# Shaping a nanobody against NifX

Our target is NifX, a nitrogen fixation protein from Paenibacillus. The site we are looking at spans helices, strands and loops, where small and hydrophobic residues lie among positively charged ones.

The target sequence: MKIAFTSDDGLTVNAHFGQSLQFAIYKMTRSGAVELLEIRRIPTDSGQDEHGKIAARIAAVEDCALVFLMQIGASAAARVTRKKIMPVKVPGGSSIEGQLRRLQEMLRGTPPLWLAKIFNEEEALEEGEKQNGRAGR

The starting binder, a nanobody of 119 residues: EVQLVESGGGLVQPGRSLTLSCAASGFTISSYIMGWYRQAPGKQRELVAAIDSEGTDYADSVKGRFTISRDNAKNSIYLQMNSLRPEDTALYYCARLRILDLRNSLDVWGQGTQVTVSS

Computed backbone of the complex, before any changes:
């Protein structure tokens, strides 16, 4: 699964989803293997309204299963929810490494149903893509 | 204990209106993003409307017809449903939007109130 961290410093979760300058994007496998994929920078918000600011940030995380954040408003939360992206609220300044380690611990035990469902749905989609020959997300 | 109790559902004719109410206890709604969900038989549950202190959001299928509102003094949210259509027939749930919280991970849902739109 892909995991977005709302992080202006690339080290901690330190931003409101709607105000972030960038997202750090990680990949985690069901076995708990972790890789930093990229930093997705948000273009300057000058001249955009609130709707356009939210849309840019949703586009930056639309392929992610989880987005870690300090805070999120109703409009952004509703829109990510409809895209089956789960917001995870943590205290400001929480380390990205600490959050990844916590997810790894959950996978080593009996994972919560929401976490197991993400991987199960991902695997079902990949099987459907193989059968249909479709290039996928 | 944390509870959400929906009310105001019923059987109505197409084109009519209903107001749904949701009373919360055991927590303060102003600290959360609150939402109305609906589930029709054989379909996935869908987020219809959401509200917090800064704004609202609506599903495209209900935009312009439904209005979510909040009364912090009564610790309640409401859904005004106008111009009802047969496809709005569903079990309607009040809930906190699913945002995972490391300190509090409870999903809080009401039991639901049935809305049936039929001629």
């Amino acid at each position: 699964m892909k995991i977005a961290f709302t992080s202006d410093d690339g080290l901690t979760v330190n931003a409101h989803f709607g105000q972030s300058l960038q997202f750090a994007i990680y990949k985690m496998t069901r076995s708990g293997a972790v890789e930093l994929l990229e930093i997705r920078r948000i273009p300057t918000d000058s001249g955009q309204d609130e709707h356009g600011k939210i849309a840019a940030r949703i586009a930056a995380v639309e392929d992610c299963a989880l987005v870690f954040l300090m805070q999120i408003g109703a409009s952004a939360a509703a829109r990510v929810t409809r895209k089956k992206i789960m917001p995870v609220k943590v205290p400001g300044g929480s380390s990205i490494e600490g959050q990844l380690r916590r997810l790894q611990e959950m996978l080593r035990g009996t994972p919560p149903l929401w976490l197991a469902k993400i991987f199960n749905e991902e695997e079902a989609l990949e099987e459907g893509e193989k059968q249909n020959g479709r290039a996928g997300r | 204990e944390v509870q959400l109790v929906e009310s105001g559902g019923g059987l109505v004719q197409p084109g009519r209106s209903l107001t749904l109410s949701c009373a919360a206890s055991g927590f303060t709604i102003s600290s959360y993003i609150m939402g109305w969900y609906r589930q029709a038989p054989g379909k996935q549950r869908e987020l219809v409307a959401a509200i917090d202190s800064e704004g609202t959001d609506y599903a495209d299928s209900v935009k312009g017809r439904f209005t979510i509102s909040r009364d912090n003094a009564k610790n309640s949210i409401y859904l005004q449903m106008n111009s009802l259509r047969p496809e709005d027939t569903a079990l309607y749930y009040c809930a906190r939007l699913r945002i995972l919280d490391l300190r509090n991970s409870l999903d809080v849902w009401g039991q639901g109130t049935q809305v049936t739109v039929s001629s």

Numbering runs sequentially along each chain, with no antibody scheme. Every structure and binding effect here is computed, and none is measured.

At the start, the binder's CDR1, CDR2 and framework meet the target from Gly73 to Arg82, a mostly helical stretch. CDR3 runs along the target strand from Met86 to Lys89 and reaches Arg102 and Trp114. Each round edits the running best binder.

## Round 1: Position 54

We begin with aspartate in place of Glu54, which is predicted to leave binding about the same. This CDR2 side chain shortens but keeps its charge, and neither version touches the target consistently. We keep the starting design.

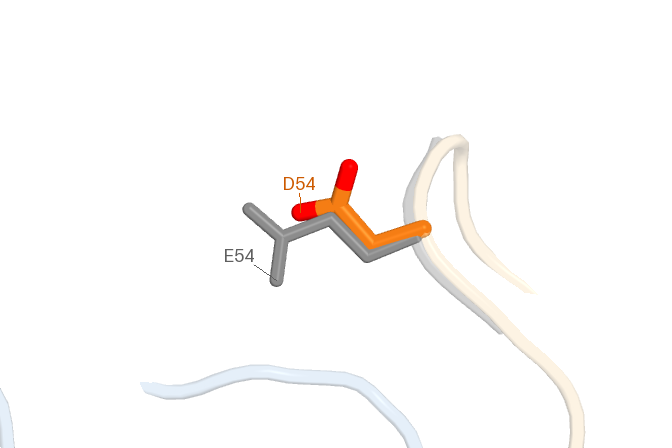
Aspartate (orange) in place of Glu54 (gray), with no target residue (blue in these close-ups) near enough to draw. Here and below, any dashes link polar atoms that lie close in one sampled model; a bond that most other predictions lack is treated as absent in the text.

## Round 2: Positions 33 and 99

Phenylalanine in place of both Ile33 and Ile99 is predicted to impair binding severely. Ile33, in CDR1, rests against target Gly73 and Ala74, and Ile99, in CDR3, against target Pro87 and Lys89. The variant has no reliable placement. The rings may fit poorly, but we cannot separate their effects.

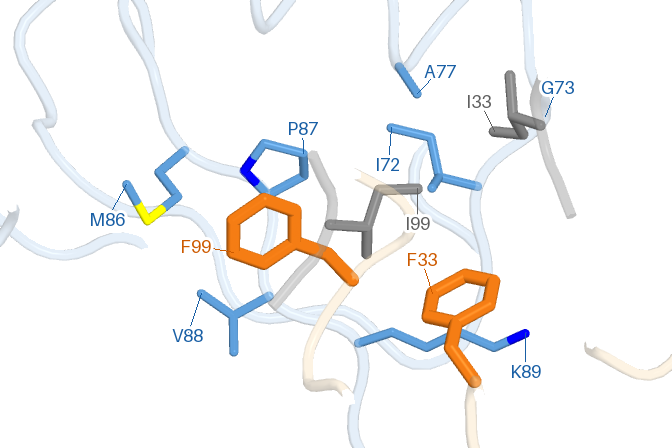
Phenylalanine in place of Ile33 and Ile99, with target Gly73, Pro87 and Lys89.

## Round 3: Positions 50 and 51

Next come isoleucine in place of Ala50 and lysine in place of Ile51, together predicted to impair binding greatly. Both original CDR2 residues graze target Ala74, and Ala50 also brushes target Ala78. No convincing complex remains, perhaps because added bulk or charge disturbs the base of the loop.

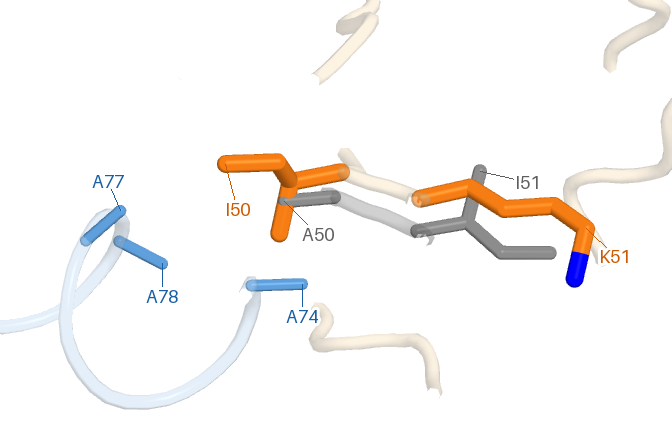
Isoleucine in place of Ala50 and lysine in place of Ile51, with target Ala74, Ala77 and Ala78.

## Round 4: Positions 52 and 99

Valine in place of Asp52, with tryptophan in place of Ile99, is predicted to impair binding sharply. Asp52, in CDR2, lies against target Ala74 and hydrogen-bonds to its backbone, a bond valine's side chain cannot make. The binder's position becomes uncertain, and either edit could contribute.

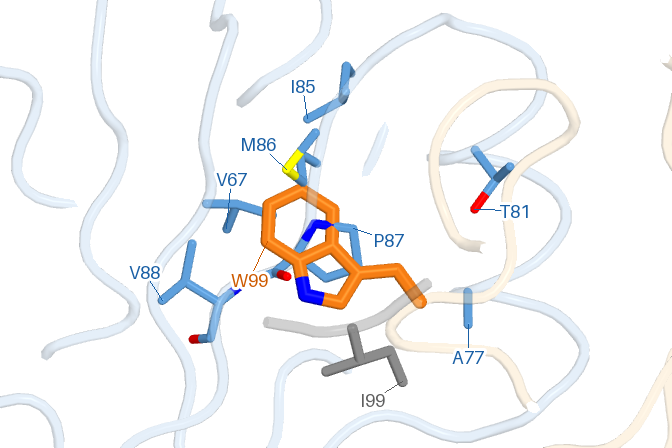
Tryptophan in place of Ile99, overlaid on the earlier pose, with target Thr81, Met86 and Pro87.

## Round 5: Positions 99 and 102

Now take tyrosine in place of Ile99 and aspartate in place of Leu102. The pair is predicted to impair binding. Tyrosine keeps target Lys89 but loses Pro87, while aspartate loses leucine's contact with target Arg102 despite their opposite charges. Binder Leu100 also loses target Met86 and its backbone hydrogen bond with target Pro87, suggesting that CDR3 loosens along the strand.

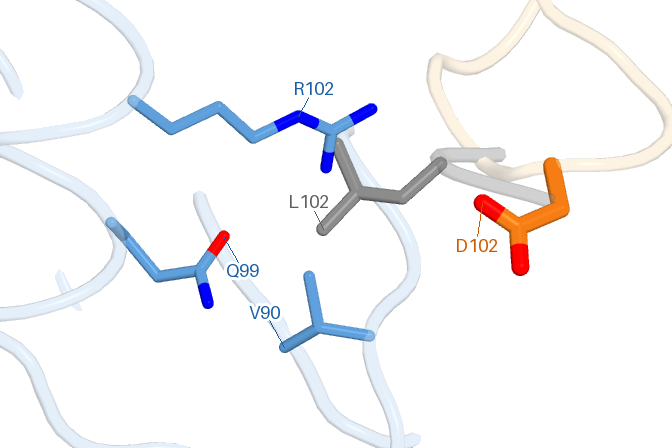
Aspartate in place of Leu102, with target Val90, Gln99 and Arg102.

## Round 6: Positions 57 and 99

Tyrosine in place of Asp57 and tryptophan in place of Ile99 are predicted to impair binding heavily. Asp57, in CDR2, hydrogen-bonds to target Ser75, touches Ala78 and forms a salt bridge with Arg82. Removing its charge may help explain why no dependable pose emerges, though the tryptophan could also matter.

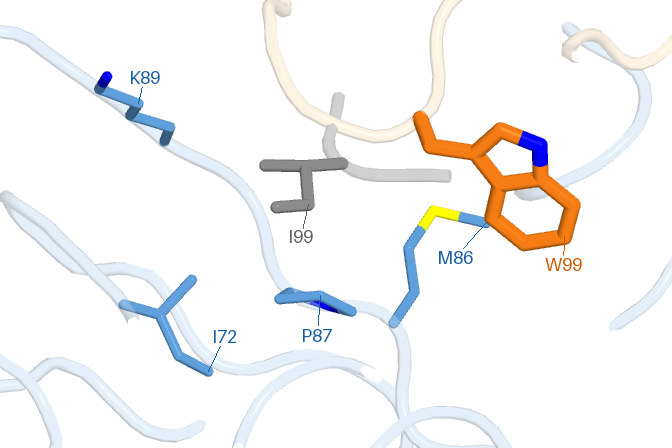
Tryptophan in place of Ile99, with target Ile72, Met86, Pro87 and Lys89.

## Round 7: Position 52

On its own, isoleucine in place of Asp52 is predicted to impair binding severely, and the binder cannot be placed with confidence. Target Ala74 sits at the start of a helix, where exposed backbone NH groups generally welcome a carboxylate. A hydrocarbon probably leaves that need unmet.

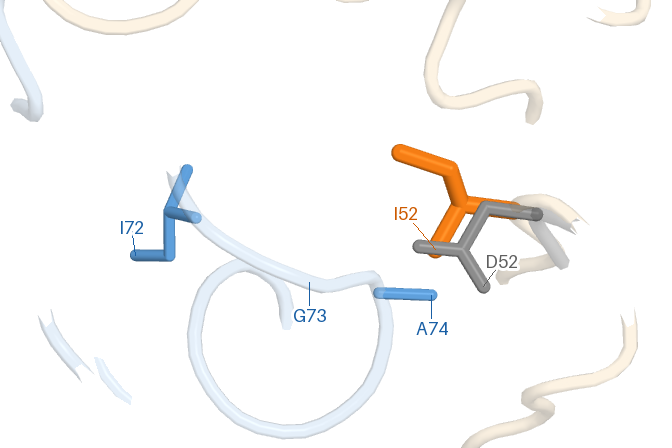
Isoleucine in place of Asp52, overlaid on the earlier pose, with target Ile72, Gly73 and Ala74.

## Round 8: Position 52

What about proline in place of Asp52? It too is predicted to impair binding greatly, leaving no trustworthy pose. Proline constrains the backbone and, like valine and isoleucine, lacks a side-chain acceptor for target Ala74. That missing bond is a plausible common cause.

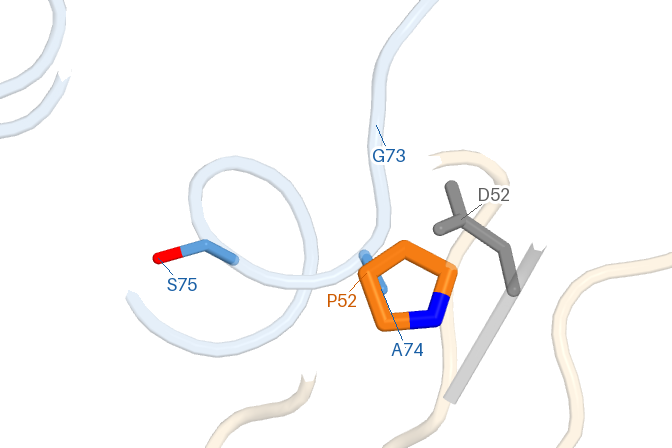
Proline in place of Asp52, overlaid on the earlier pose, with target Gly73, Ala74 and Ser75.

## Round 9: Positions 52 and 99

Combining tyrosine in place of Asp52 with aspartate in place of Ile99 is predicted to impair binding drastically. A large ring replaces the compact acid at target Ala74, and a charge replaces the hydrocarbon at target Pro87. Either might explain the unresolved pose. The starting design is still the running best.

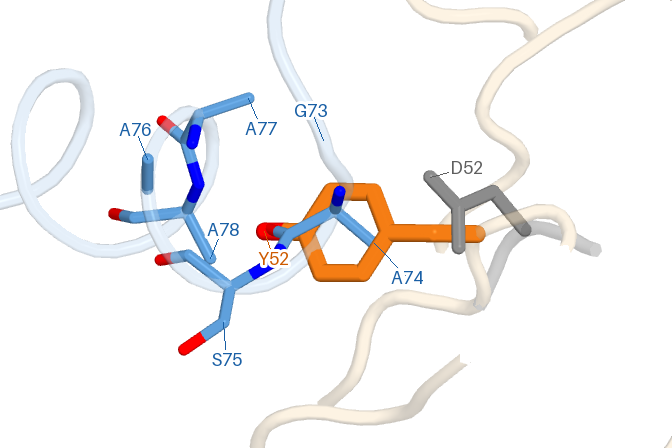
Tyrosine in place of Asp52, overlaid on the earlier pose, with target Gly73 through Ala78.

## Round 10: Positions 103 and 107

Aspartate in place of Arg103 and glutamate in place of Asp107 are predicted to improve binding. Neither original CDR3 residue holds a lasting contact. Now Asp103 forms a salt bridge with target Arg102, while Glu107 stays unengaged. Turning a like charge into an opposite one is the likely explanation, although neither edit is tested alone. Both carry forward.

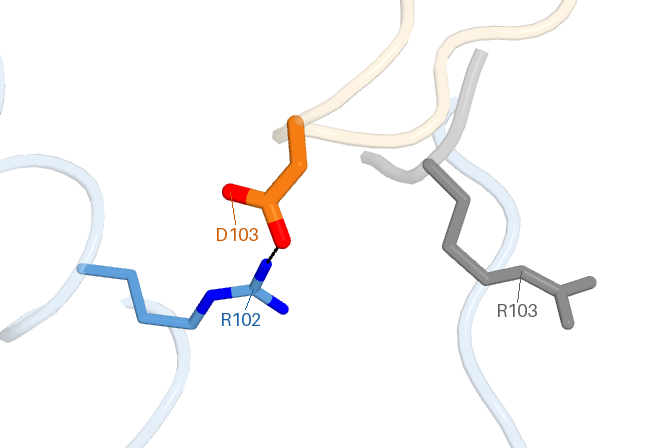
Aspartate in place of Arg103 beside target Arg102, with the old binder overlaid on the new pose.

## Round 11: Positions 33 and 57

Together, phenylalanine in place of Ile33 and tyrosine in place of Asp57 are predicted to impair binding strongly. Ile33 touches target Ala74, and Asp57 engages target Ser75, Ala78 and Arg82. The variant finds no reliable pose, possibly through crowding at the helix and loss of the charge pair.

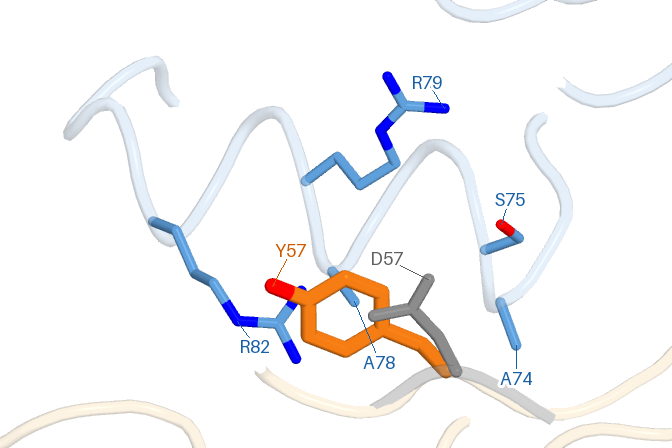
Tyrosine in place of Asp57, overlaid on the earlier pose, with target Ser75, Ala78 and Arg82.

## Round 12: Position 99

A single edit, histidine in place of Ile99, is predicted to impair binding severely. In the running best, isoleucine touches target Ile72 and Pro87, and histidine retains only Pro87. Elsewhere, binder Leu47 stops packing against target Arg82, and binder Leu100 against target Val88. A flat, polar ring seems a poor match for this hydrophobic patch.

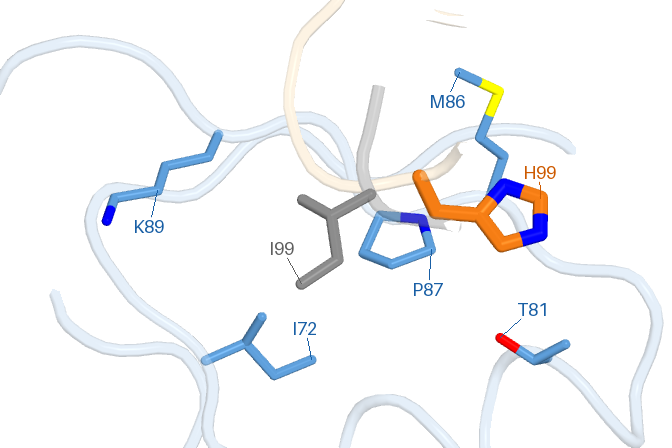
Histidine in place of Ile99, with target Ile72, Pro87 and Lys89.

## Round 13: Positions 58 and 99

Here we have glutamine in place of Tyr58 and tryptophan in place of Ile99, which are predicted to impair binding. Position 58, in CDR2, only skims target Arg82 either way. Tryptophan keeps target Ile72 and Pro87 and adds Lys89, so the contacts do not explain the decline.

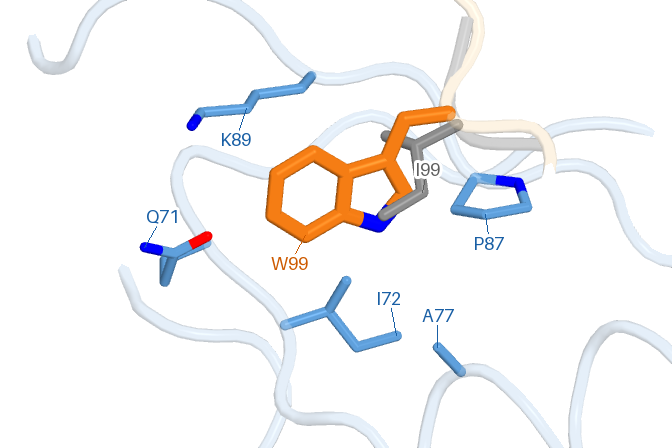
Tryptophan in place of Ile99, with target Ile72, Pro87 and Lys89.

## Round 14: Positions 58 and 103

Tryptophan in place of Tyr58, alongside glutamate in place of Asp103, is predicted to impair binding. The longer acid still pairs with target Arg102, and position 58 still grazes target Arg82. However, Gln44 in the binder's framework loses a hydrogen bond to target Lys84, which may contribute.

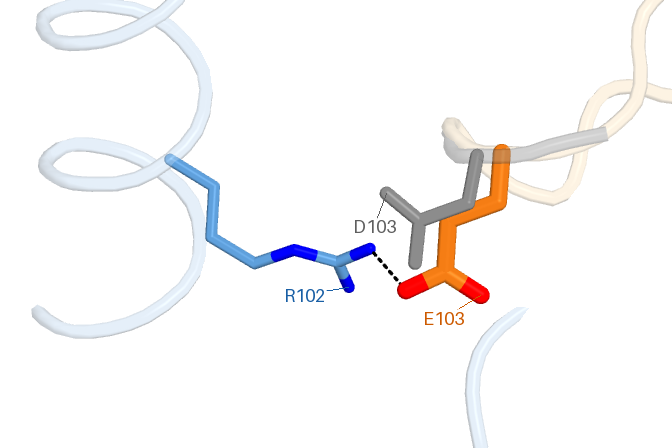
Glutamate in place of Asp103, with target Arg102.

## Round 15: Position 58

Taken alone, tryptophan in place of Tyr58 is also predicted to impair binding, so the previous decline need not come from glutamate. Both rings make only glancing contact with target Arg82, leaving the cause unclear. The running best remains that of round 10.

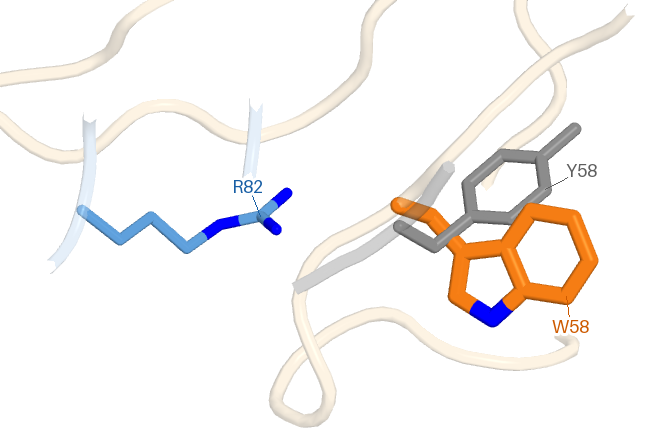
Tryptophan in place of Tyr58, with target Arg82.

## Round 16: Positions 52 and 57

Phenylalanine in place of Asp52 and threonine in place of Asp57 are predicted to impair binding greatly. These edits remove the carboxylates that hold the target's Ala74 backbone and Arg82 side chain. No credible pose survives, consistent with CDR2 losing its polar anchors.

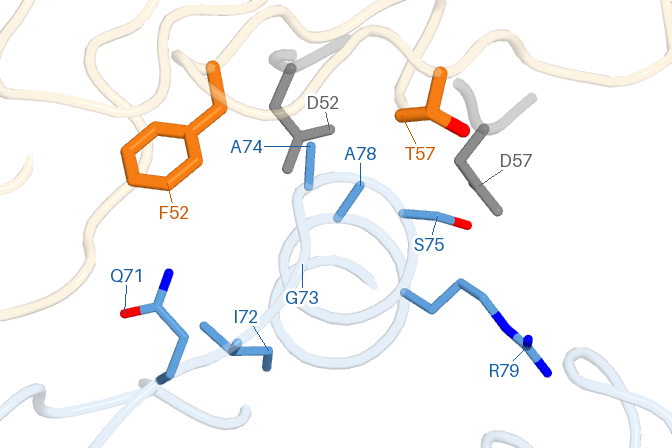
Phenylalanine in place of Asp52 and threonine in place of Asp57, with target Ala74, Ser75 and Ala78.

## Round 17: Positions 51 and 97

We turn to asparagine in place of Ile51 and isoleucine in place of Leu97, a pair predicted to improve binding. Position 51 still brushes target Ala74, and position 97, in CDR3, still rests on target Ala77. Binder Ile33 regains its starting contact with target Gly73. The fit may shift subtly, but we cannot credit either edit alone. Both join the running best.

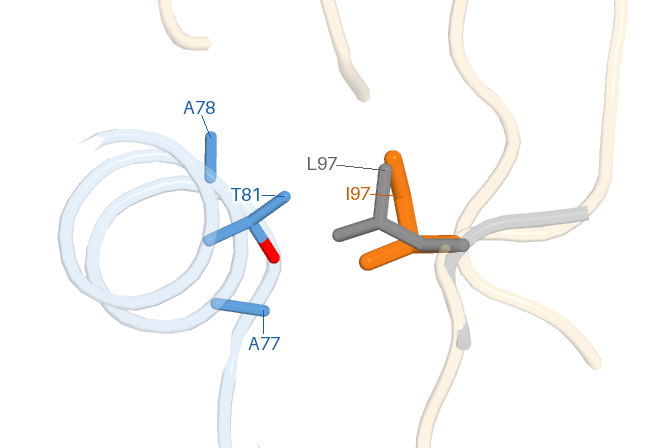
Isoleucine in place of Leu97, with target Ala77, Ala78 and Thr81.

## Round 18: Position 105

Aspartate in place of Ser105 is predicted to improve binding, and we keep it. Before and after, this CDR3 position scarcely reaches target Trp114, so the contacts offer no explanation. Extra negative charge may suit the site's basic residues.

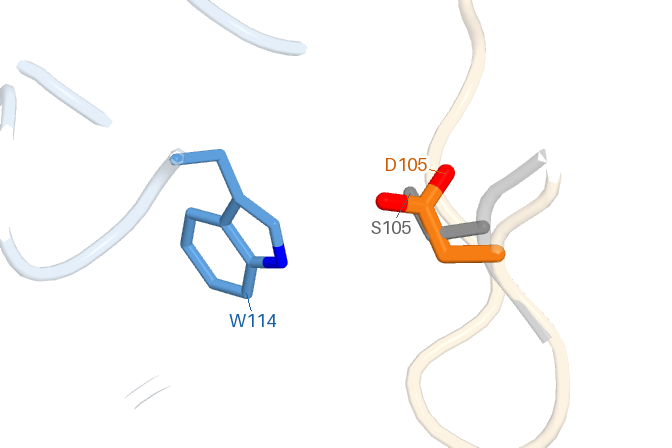
Aspartate in place of Ser105, with target Trp114.

## What NifX wants from a binder

The overall best comes from round 18, carries Asn51, Ile97, Asp103, Asp105 and Glu107, and is predicted to bind far better than the start.

Its sequence: EVQLVESGGGLVQPGRSLTLSCAASGFTISSYIMGWYRQAPGKQRELVAANDSEGTDYADSVKGRFTISRDNAKNSIYLQMNSLRPEDTALYYCARIRILDLDNDLEVWGQGTQVTVSS

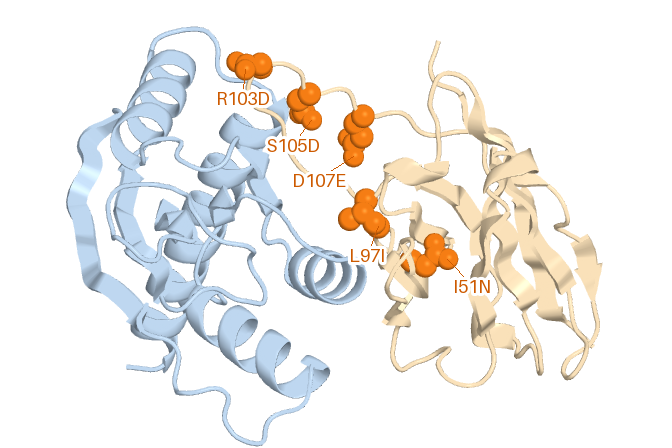
The final complex, with the target pale blue, the binder pale orange and side chains that differ from the start as orange spheres.

The predictions favor short acids at the binder's polar anchors: Asp52 for the backbone of target Ala74, Asp57 for target Arg82 and Asp103 for target Arg102. They also favor Asp105 at the edge.

For packing, they favor aliphatic side chains. Binder Ile33, Leu47 and Ile97 cover the target from Gly73 to Arg82, and Ile99 meets target Ile72, Pro87 and Lys89. Binder Leu100 pairs its backbone with the target strand, while Leu102 nestles among target Phe68, Val88, Met106 and Trp114. Leu47 and Leu100 are never edited, so their case rests on modelled contacts.

Finally, the predictions argue against hydrophobic replacements for binder Asp52, histidine at 99 and tryptophan at 58. Rings at 33 and 57, other rings at 99 and aspartate at 99 or 102 also look unfavorable, though that evidence comes only from paired edits.